# Substitutions in a nanobody against a Chloroflexota phosphatase domain

The target was a phosphotyrosine protein phosphatase I domain-containing protein from Chloroflexota.

Target sequence: MPEILVVCTANICRSPVVEALLKIKLQENGRSHWTVHSAGTWATVSRGPSRYSLKLMQEQGIDIRDHRAKMVDENAVARADLVLGMETGHVEALQAEFPEHAHKIHLLSELVGRHYSIQDPYGKDEDEYRQMVREVISILDNGLGQLIAWVEGAA

Starting nanobody, numbered sequentially along the chain: QVQLQESGGGLVQAGGSLRLSCAASGTTISTKDMGWYRQAPGKEREFVAAINSRHFTKYADSVKGRFTISRDNAKNTVYLQMNSLKPEDTAVYYCAVLNVQYGRFDNVDYWGQGTQVTVSS

Co-folded model of the target and the binder:
Amino acid sequence: MPEILVVCTANICRSPVVEALLKIKLQENGRSHWTVHSAGTWATVSRGPSRYSLKLMQEQGIDIRDHRAKMVDENAVARADLVLGMETGHVEALQAEFPEHAHKIHLLSELVGRHYSIQDPYGKDEDEYRQMVREVISILDNGLGQLIAWVEGAA
Amino acid sequence: QVQLQESGGGLVQAGGSLRLSCAASGTTISTKDMGWYRQAPGKEREFVAAINSRHFTKYADSVKGRFTISRDNAKNTVYLQMNSLKPEDTAVYYCAVLNVQYGRFDNVDYWGQGTQVTVSS
């Protein structure tokens, strides 16, 4: 069954948000059997989501309280049909460490034909988190078709 | 007692290369996040590069593409390969054991003694 891995640095601010929102988008598009996971390149294992990410997902009707940060590893990358990084640095680091998987590792903004990083809101105020969430929603709303095409075309 | 000993600094012409080494004792670096920082005269110490136990790296924008951090766990040593050096790279370079929390690279558990790198124009 198709599997998608979303990667950021710490796996507490950005990638849990993408994971949660993408799961909902896939369910709405009849793909509830697809799995979505998230991980970090520098995660503190078992940390819960950041407070503002938790709050903002609750505002969307989504509960991520049970999310626990985990490190990305080779098994997770190998199992995934698509790996999405939040920053260009994430994609570069993953491709350098896992060159045999480089072809399925993409930047999130590529879903909408762009190539820019989603900035880390950690340590900033709630408004910075809201900007991150709005940008993720926009990318997923406009890029889901491209995401599905990539995953199904890789089969 | 954790000790970090840097070596490999010196004077080099712009465009040149240097390789810094950091030998650790009193700890095993194989499970540690390791990094390099630098401090130019009259400036605050700034992040240069880091590598974790999973070999993921992070670089400051100012050095990306020119510097490469690596580790040799068998020798308990971390390296910084510095290519295409510029006068603005002139600084004391410090090895560090990091405590990366929440993706932040500003929390250091142990500092090395530092090694001077001077890039002449």

All structures were predicted, and every effect on binding was judged from those models rather than measured.

## Mutant 1: G103D

G103D, in the binder's CDR3, was predicted to disfavor binding and was dropped. The glycine had only grazed the target's T9, A10 and W42. Aspartate rested against T9, and binder D33 gained a hydrogen bond to target W42. However, the new carboxylate lay close to the target's D120, and repulsion between these negative charges probably outweighed the gains.

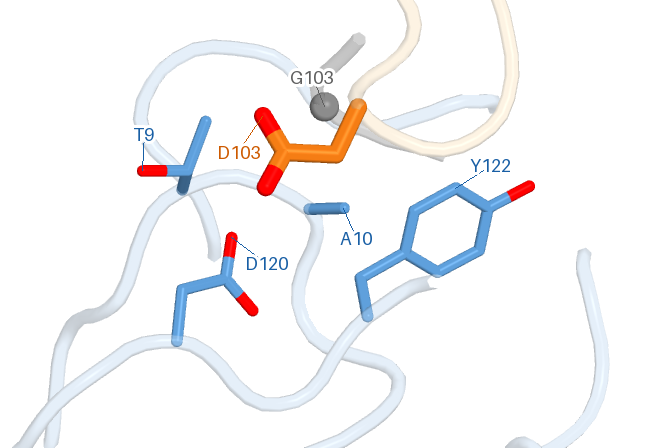
G103D near target T9, A10, D120 and Y122, with the old side chain in gray, the new one in orange and target residues in blue. Dashes in these pictures mark polar contacts in a single prediction; only those that persist from model to model count as bonds in the text.

## Mutant 2: R54K

The modelled interaction of the R54K variant kept about the strength of the running best. In CDR2, lysine lay against the target's M71 as arginine had. Both have a long, partly nonpolar stem ending in a positive charge, which may explain their equivalence. R54 stayed.

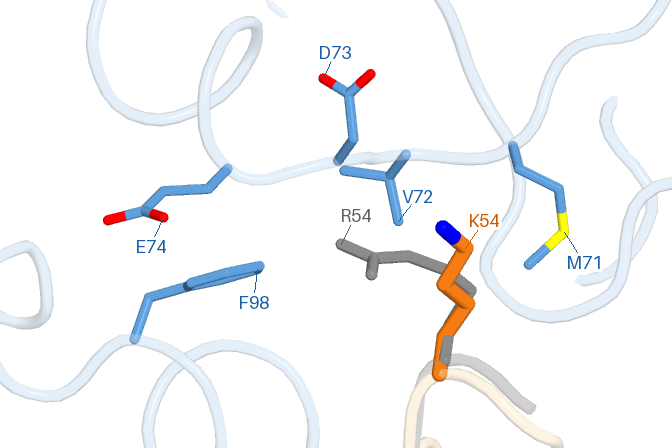
R54K beside target M71, V72, D73, E74 and F98.

## Mutant 3: D33E

D33E against the running best was roughly a tie in predicted binding. Glutamate lengthened this CDR1 side chain by one carbon, keeping its charge and its contact with the target's W42. Binder R54 also reached target D73, without evident benefit. The substitution was not adopted.

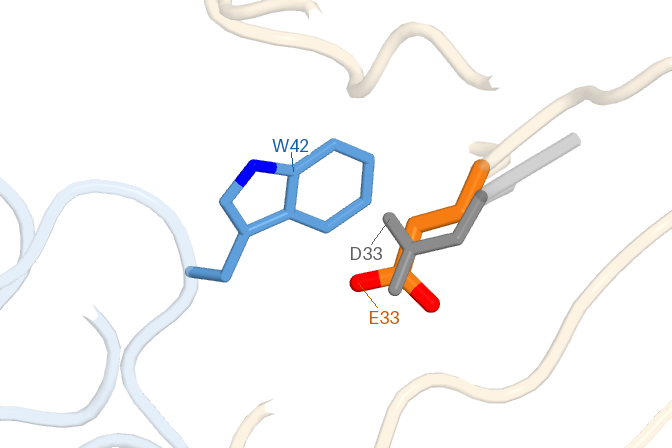
D33E beside target W42.

## Mutant 4: I51L+R104Q

With I51L+R104Q, the predicted association with the target improved, and this mutant became the running best. In CDR2, leucine only brushed the target's W42, as isoleucine had. In CDR3, glutamine kept the arginine's contact with target Y122 while shedding its charge. Binder H55 also settled against target E97. That added contact may have helped, but neither substitution could be credited alone.

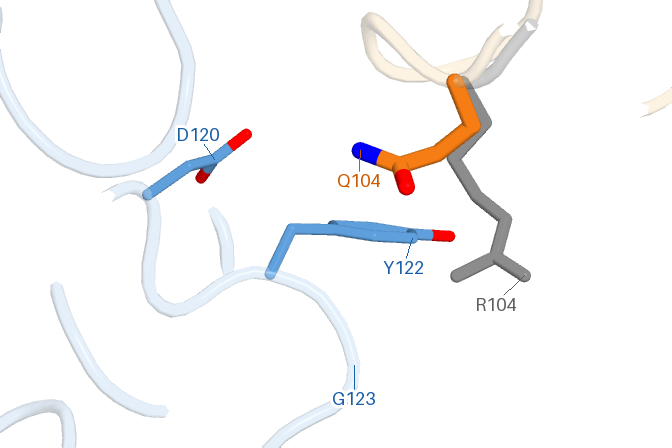
R104Q near target D120, Y122 and G123.

## Mutant 5: N52W

As a variant of the running best, N52W was predicted to be a far weaker binder and was discarded. The CDR2 asparagine had formed a hydrogen bond to the backbone of target T41 while lying against target W42. With tryptophan, the binder could not be placed reliably. The large ring system probably did not fit where a small amide had reached the backbone.

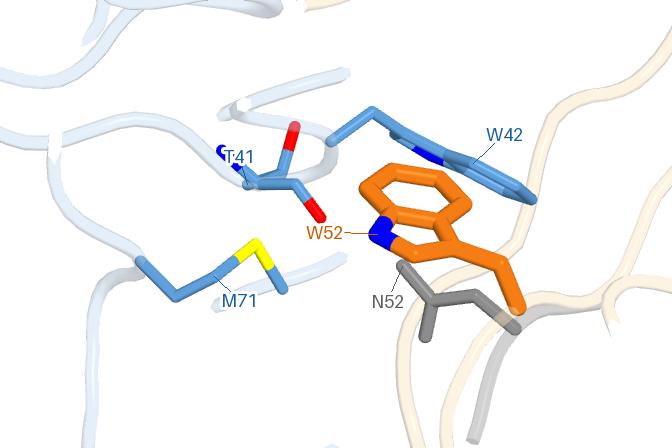
N52W laid onto the earlier design's pose, with target T41, W42 and M71.

## Mutant 6: K58L

K58L, in CDR2, strongly disfavored binding in the prediction, so K58 stayed. Lysine had lightly touched the target's W42 and E87, whereas leucine made no consistent contact. Losing a positive charge near E87 may have mattered, since electrostatic attraction does not require close packing.

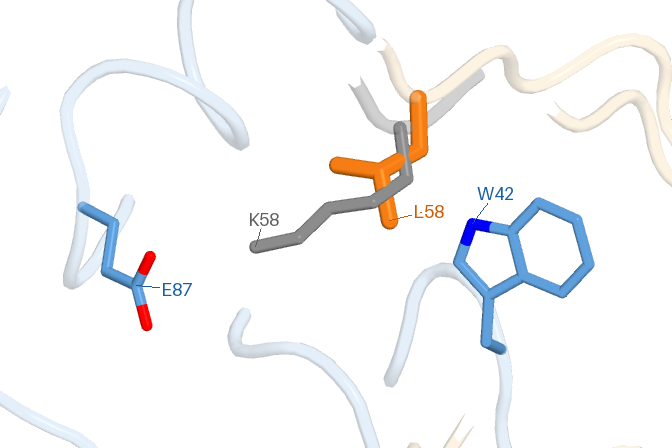
K58L near target W42 and E87.

## Mutant 7: N52Y

The N52Y variant lost much of the running best's predicted binding strength and was set aside. No dependable model of the complex emerged. Tyrosine can form hydrogen bonds, but its hydroxyl sits beyond a rigid ring, probably too far out to reproduce the asparagine's bond to the target's T41 backbone.

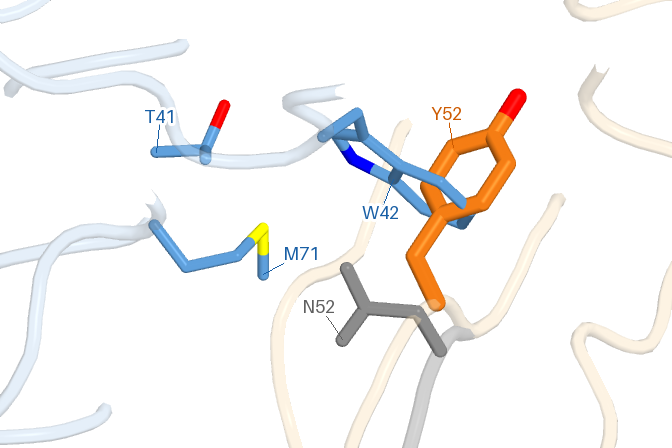
N52Y superimposed on the earlier design's pose, with target T41, W42 and M71.

## Mutant 8: N52M+F105Y

Between N52M+F105Y and the running best, predicted binding gave a large advantage to the running best, which was retained. Both N52 and the CDR3 residue F105 had contacted the target's W42, and the mutant's placement was uncertain. Methionine lacks the amide that bonded to target T41, making it a plausible cause, but the effect of the hydroxyl added at 105 could not be separated.

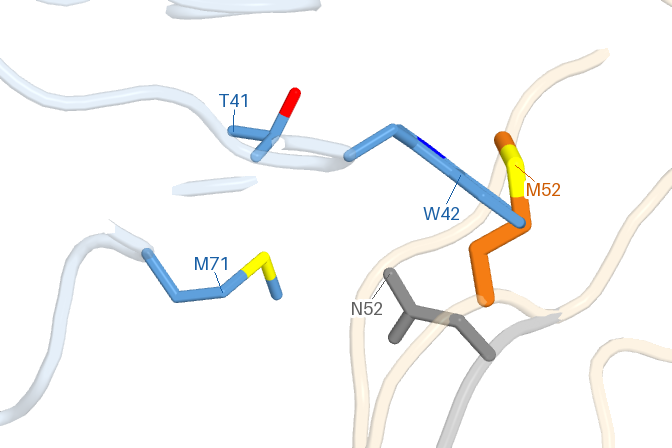
N52M laid onto the earlier design's pose, with target T41, W42 and M71.

## Mutant 9: Y102P

With Y102P, the modelled association deteriorated sharply, and Y102 stayed. This CDR3 tyrosine had spanned the target's I12, R47 and Y122. Proline kept I12 and Y122 and added A10, but lost R47. Elsewhere, binder D33 gained a hydrogen bond to target W42, and binder F105 met target T9. These additions apparently could not replace the broad aromatic ring, and proline may also have constrained the loop.

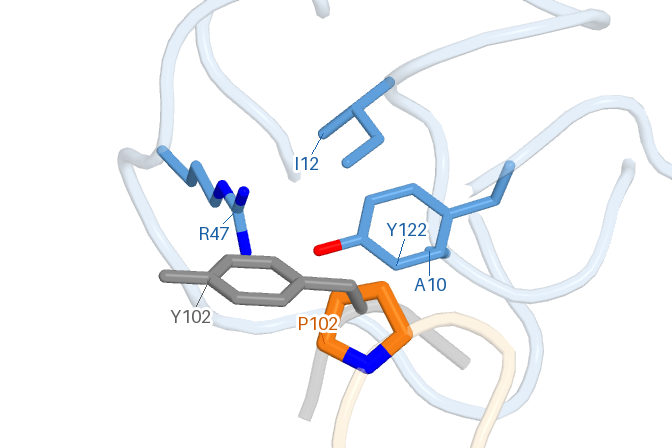
Y102P among target A10, I12, R47 and Y122.

## Mutant 10: T57L

T57L was predicted to bind more weakly than the running best and was not kept. The CDR2 threonine had skimmed the target's W42 and A93, while leucine skimmed only W42. Binder H55 also lost its contact with target E97, suggesting that the bulkier side chain shifted the loop.

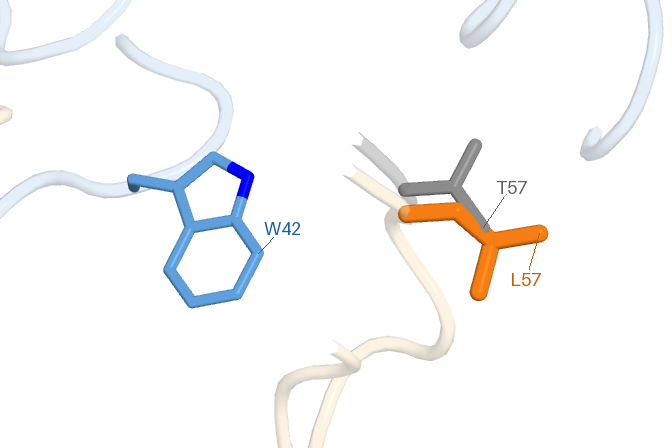
T57L near target W42.

## Mutant 11: D33E

D33E, now added to the I51L+R104Q design, was predicted to favor binding and was carried forward. Glutamate again lay against the target's W42, and binder Q104 gained a hydrogen bond to target D120. The same substitution had been neutral in mutant 3, when position 104 held arginine. Its benefit may therefore have depended on a subtle repositioning that the glutamine could exploit.

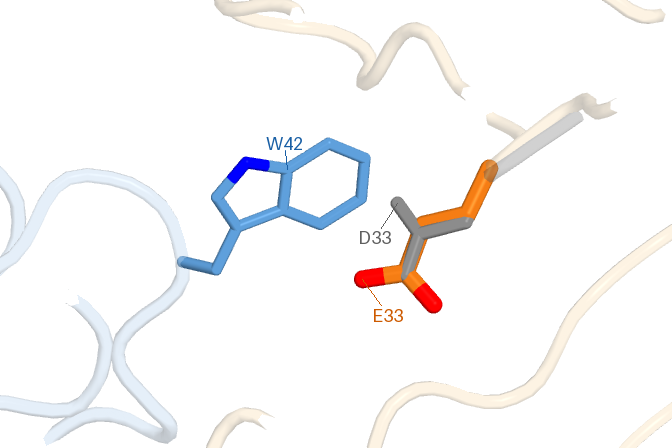
D33E next to target W42.

## Mutant 12: F56M

The F56M variant gained predicted strength over the running best and replaced it. The CDR2 phenylalanine had contacted the target's T41, V72, A93, L94, E97 and F98. Methionine kept T41, V72, E97 and F98 but gave up the helical residues A93 and L94. Contacts alone did not explain the gain, although a flexible hydrophobic chain may have fitted this patch more comfortably than a rigid ring.

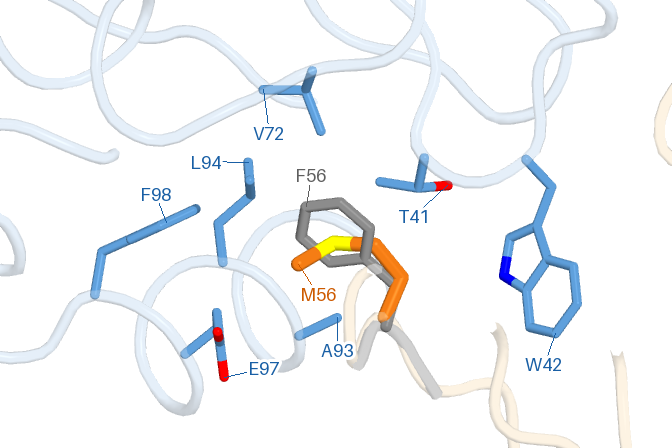
F56M among target T41, W42, V72, A93, L94, E97 and F98.

## Mutant 13: A50I

Comparing A50I with the running best, predicted binding lay heavily in favor of the latter, so A50 stayed. The alanine's methyl group in CDR2 had sat against the target's W42. With isoleucine, no trustworthy binding arrangement was found. The branched side chain probably took up space needed by the target's tryptophan.

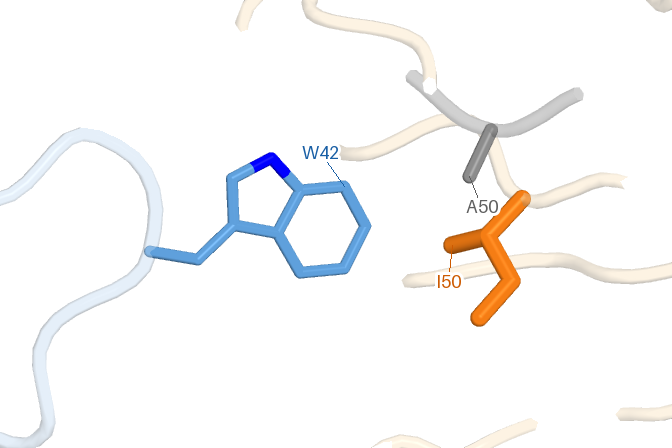
A50I beside target W42.

## Mutant 14: L51T+M56V

With L51T+M56V, the computed association worsened greatly, and neither CDR2 substitution was kept. L51 had been marginally in touch with the target's W42, while M56 had reached target T41, V72, E97 and F98. The mutant's position on the target was unresolved. Valine may have been too short for a patch that phenylalanine and methionine could reach, or polar threonine may have unsettled the loop.

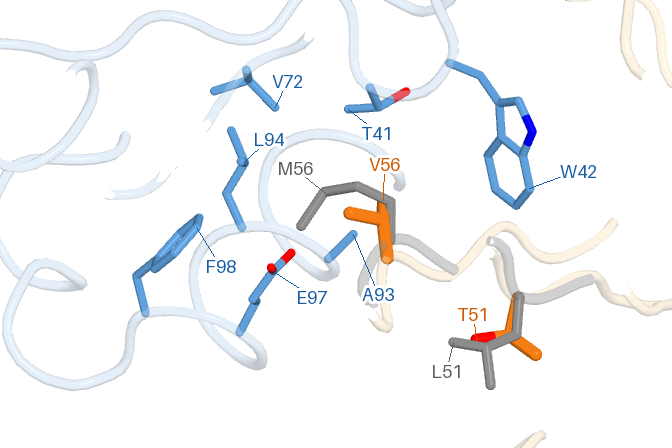
M56V and L51T with target T41, W42, V72, A93, L94, E97 and F98.

## Mutant 15: R54G

As a variant of the running best, R54G was a much poorer binder in the prediction and was dropped. Glycine gave up the contact with target M71 and only grazed target E97. A hydrogen bond from binder Q101 to target R47 also disappeared. Since lysine had been tolerated, the position seemed to need a long side chain, a positive charge or both.

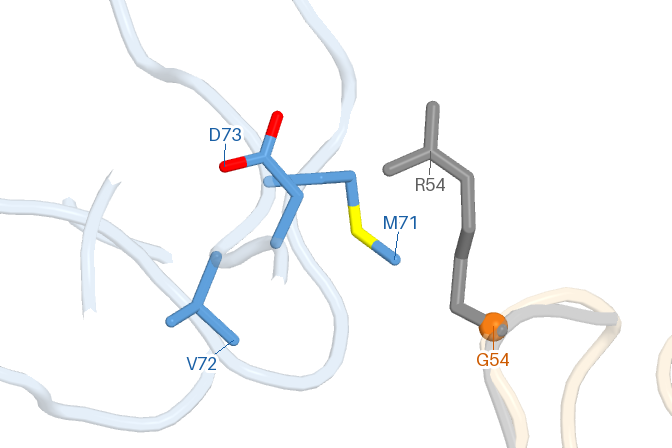
R54G near target M71, V72 and D73.

## Mutant 16: N52Y

N52Y, tried on the design that now included E33 and M56, was predicted to strongly disfavor binding and was again discarded. As in mutant 7, the complex could not be modelled with confidence. The intervening changes apparently offered no substitute for the asparagine's fit against the target's T41 backbone and W42.

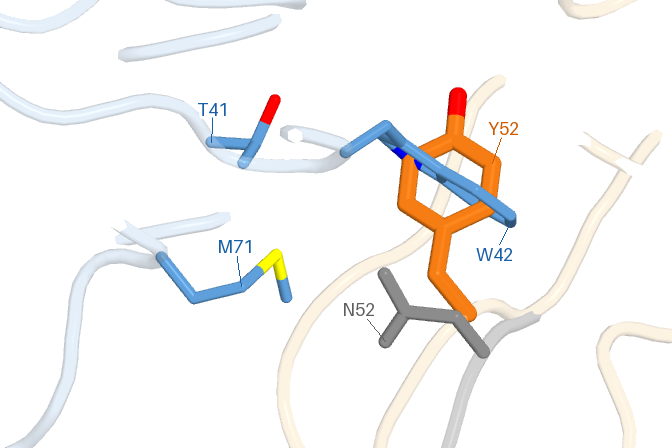
N52Y placed on the earlier design's pose, with target T41, W42 and M71.

## Mutant 17: V100A

The modelled interaction of the V100A variant lost a great deal of strength against the running best, so V100 stayed. Alanine in CDR3 still touched the target's W42. Binder E33 gained a hydrogen bond to W42 and binder K58 a salt bridge to target E87, but binder Q101 lost its bond to target R47. The new polar contacts apparently could not offset that loss and the smaller hydrophobic surface against W42.

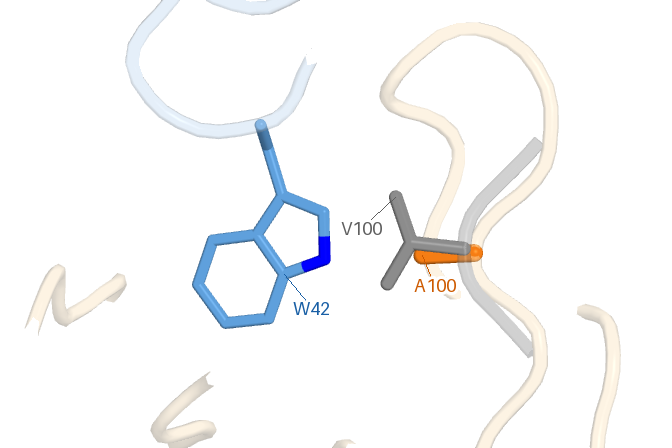
V100A beside target W42.

## Mutant 18: Q104I

Q104I against the running best gave the running best a large advantage in predicted binding, and Q104 stayed. Isoleucine preserved the contact with the target's Y122 but could not form the hydrogen bond to target D120. Losing that bond, and placing a nonpolar group near a carboxylate, probably accounted for the drop.

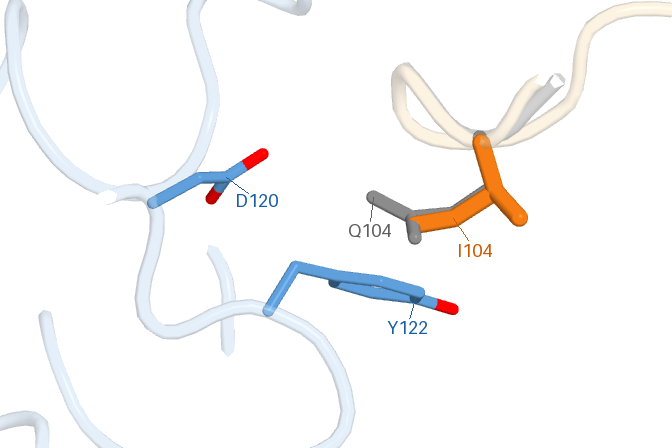
Q104I near target D120 and Y122.

## The final design

The best design was mutant 12, carrying D33E+I51L+F56M+R104Q. It was predicted to bind far better than the starting nanobody, with a confidently modelled interface.

Final sequence: QVQLQESGGGLVQAGGSLRLSCAASGTTISTKEMGWYRQAPGKEREFVAALNSRHMTKYADSVKGRFTISRDNAKNTVYLQMNSLKPEDTAVYYCAVLNVQYGQFDNVDYWGQGTQVTVSS

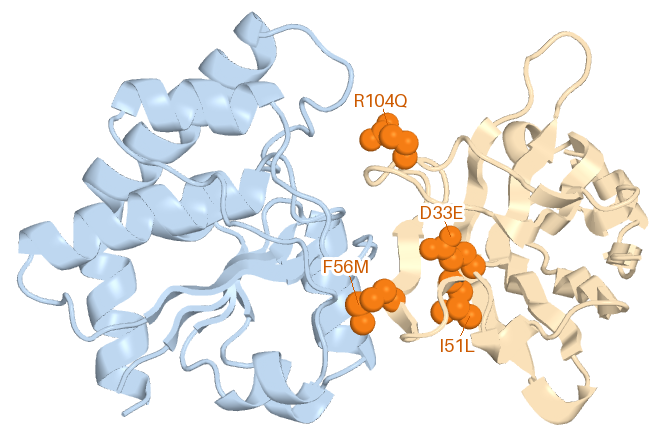
The final complex, with the target in pale blue, the binder in pale orange and the side chains that differ from the start as orange spheres.

## What this target wants from a binder

The predictions favored a close fit around the target's W42, supplied by binder E33, A50, N52, V100 and F105. Size appeared to matter in both directions, since enlarging A50 and shrinking V100 were each costly. Position 52 favored asparagine, bonded to the target's T41 backbone, and every mutant with a larger residue there fared far worse.

Elsewhere in CDR2, the models favored a long, basic side chain at 54 against target M71, and methionine at 56 against the target's T41, V72, E97 and F98. Binder H55 contributed a hydrogen bond to target E97, and lysine was preferred to leucine at 58, near target E87.

In CDR3, they favored tyrosine at 102 across the target's I12, R47 and Y122, together with hydrogen bonds from binder Q101 to target R47 and from binder Q104 to target D120. Near D120, they argued against an acid at 103 or a purely nonpolar side chain at 104. They also disfavored glycine at 54, leucine at 57 and proline at 102. New contacts did not by themselves signal better predicted binding, especially when established ones were lost.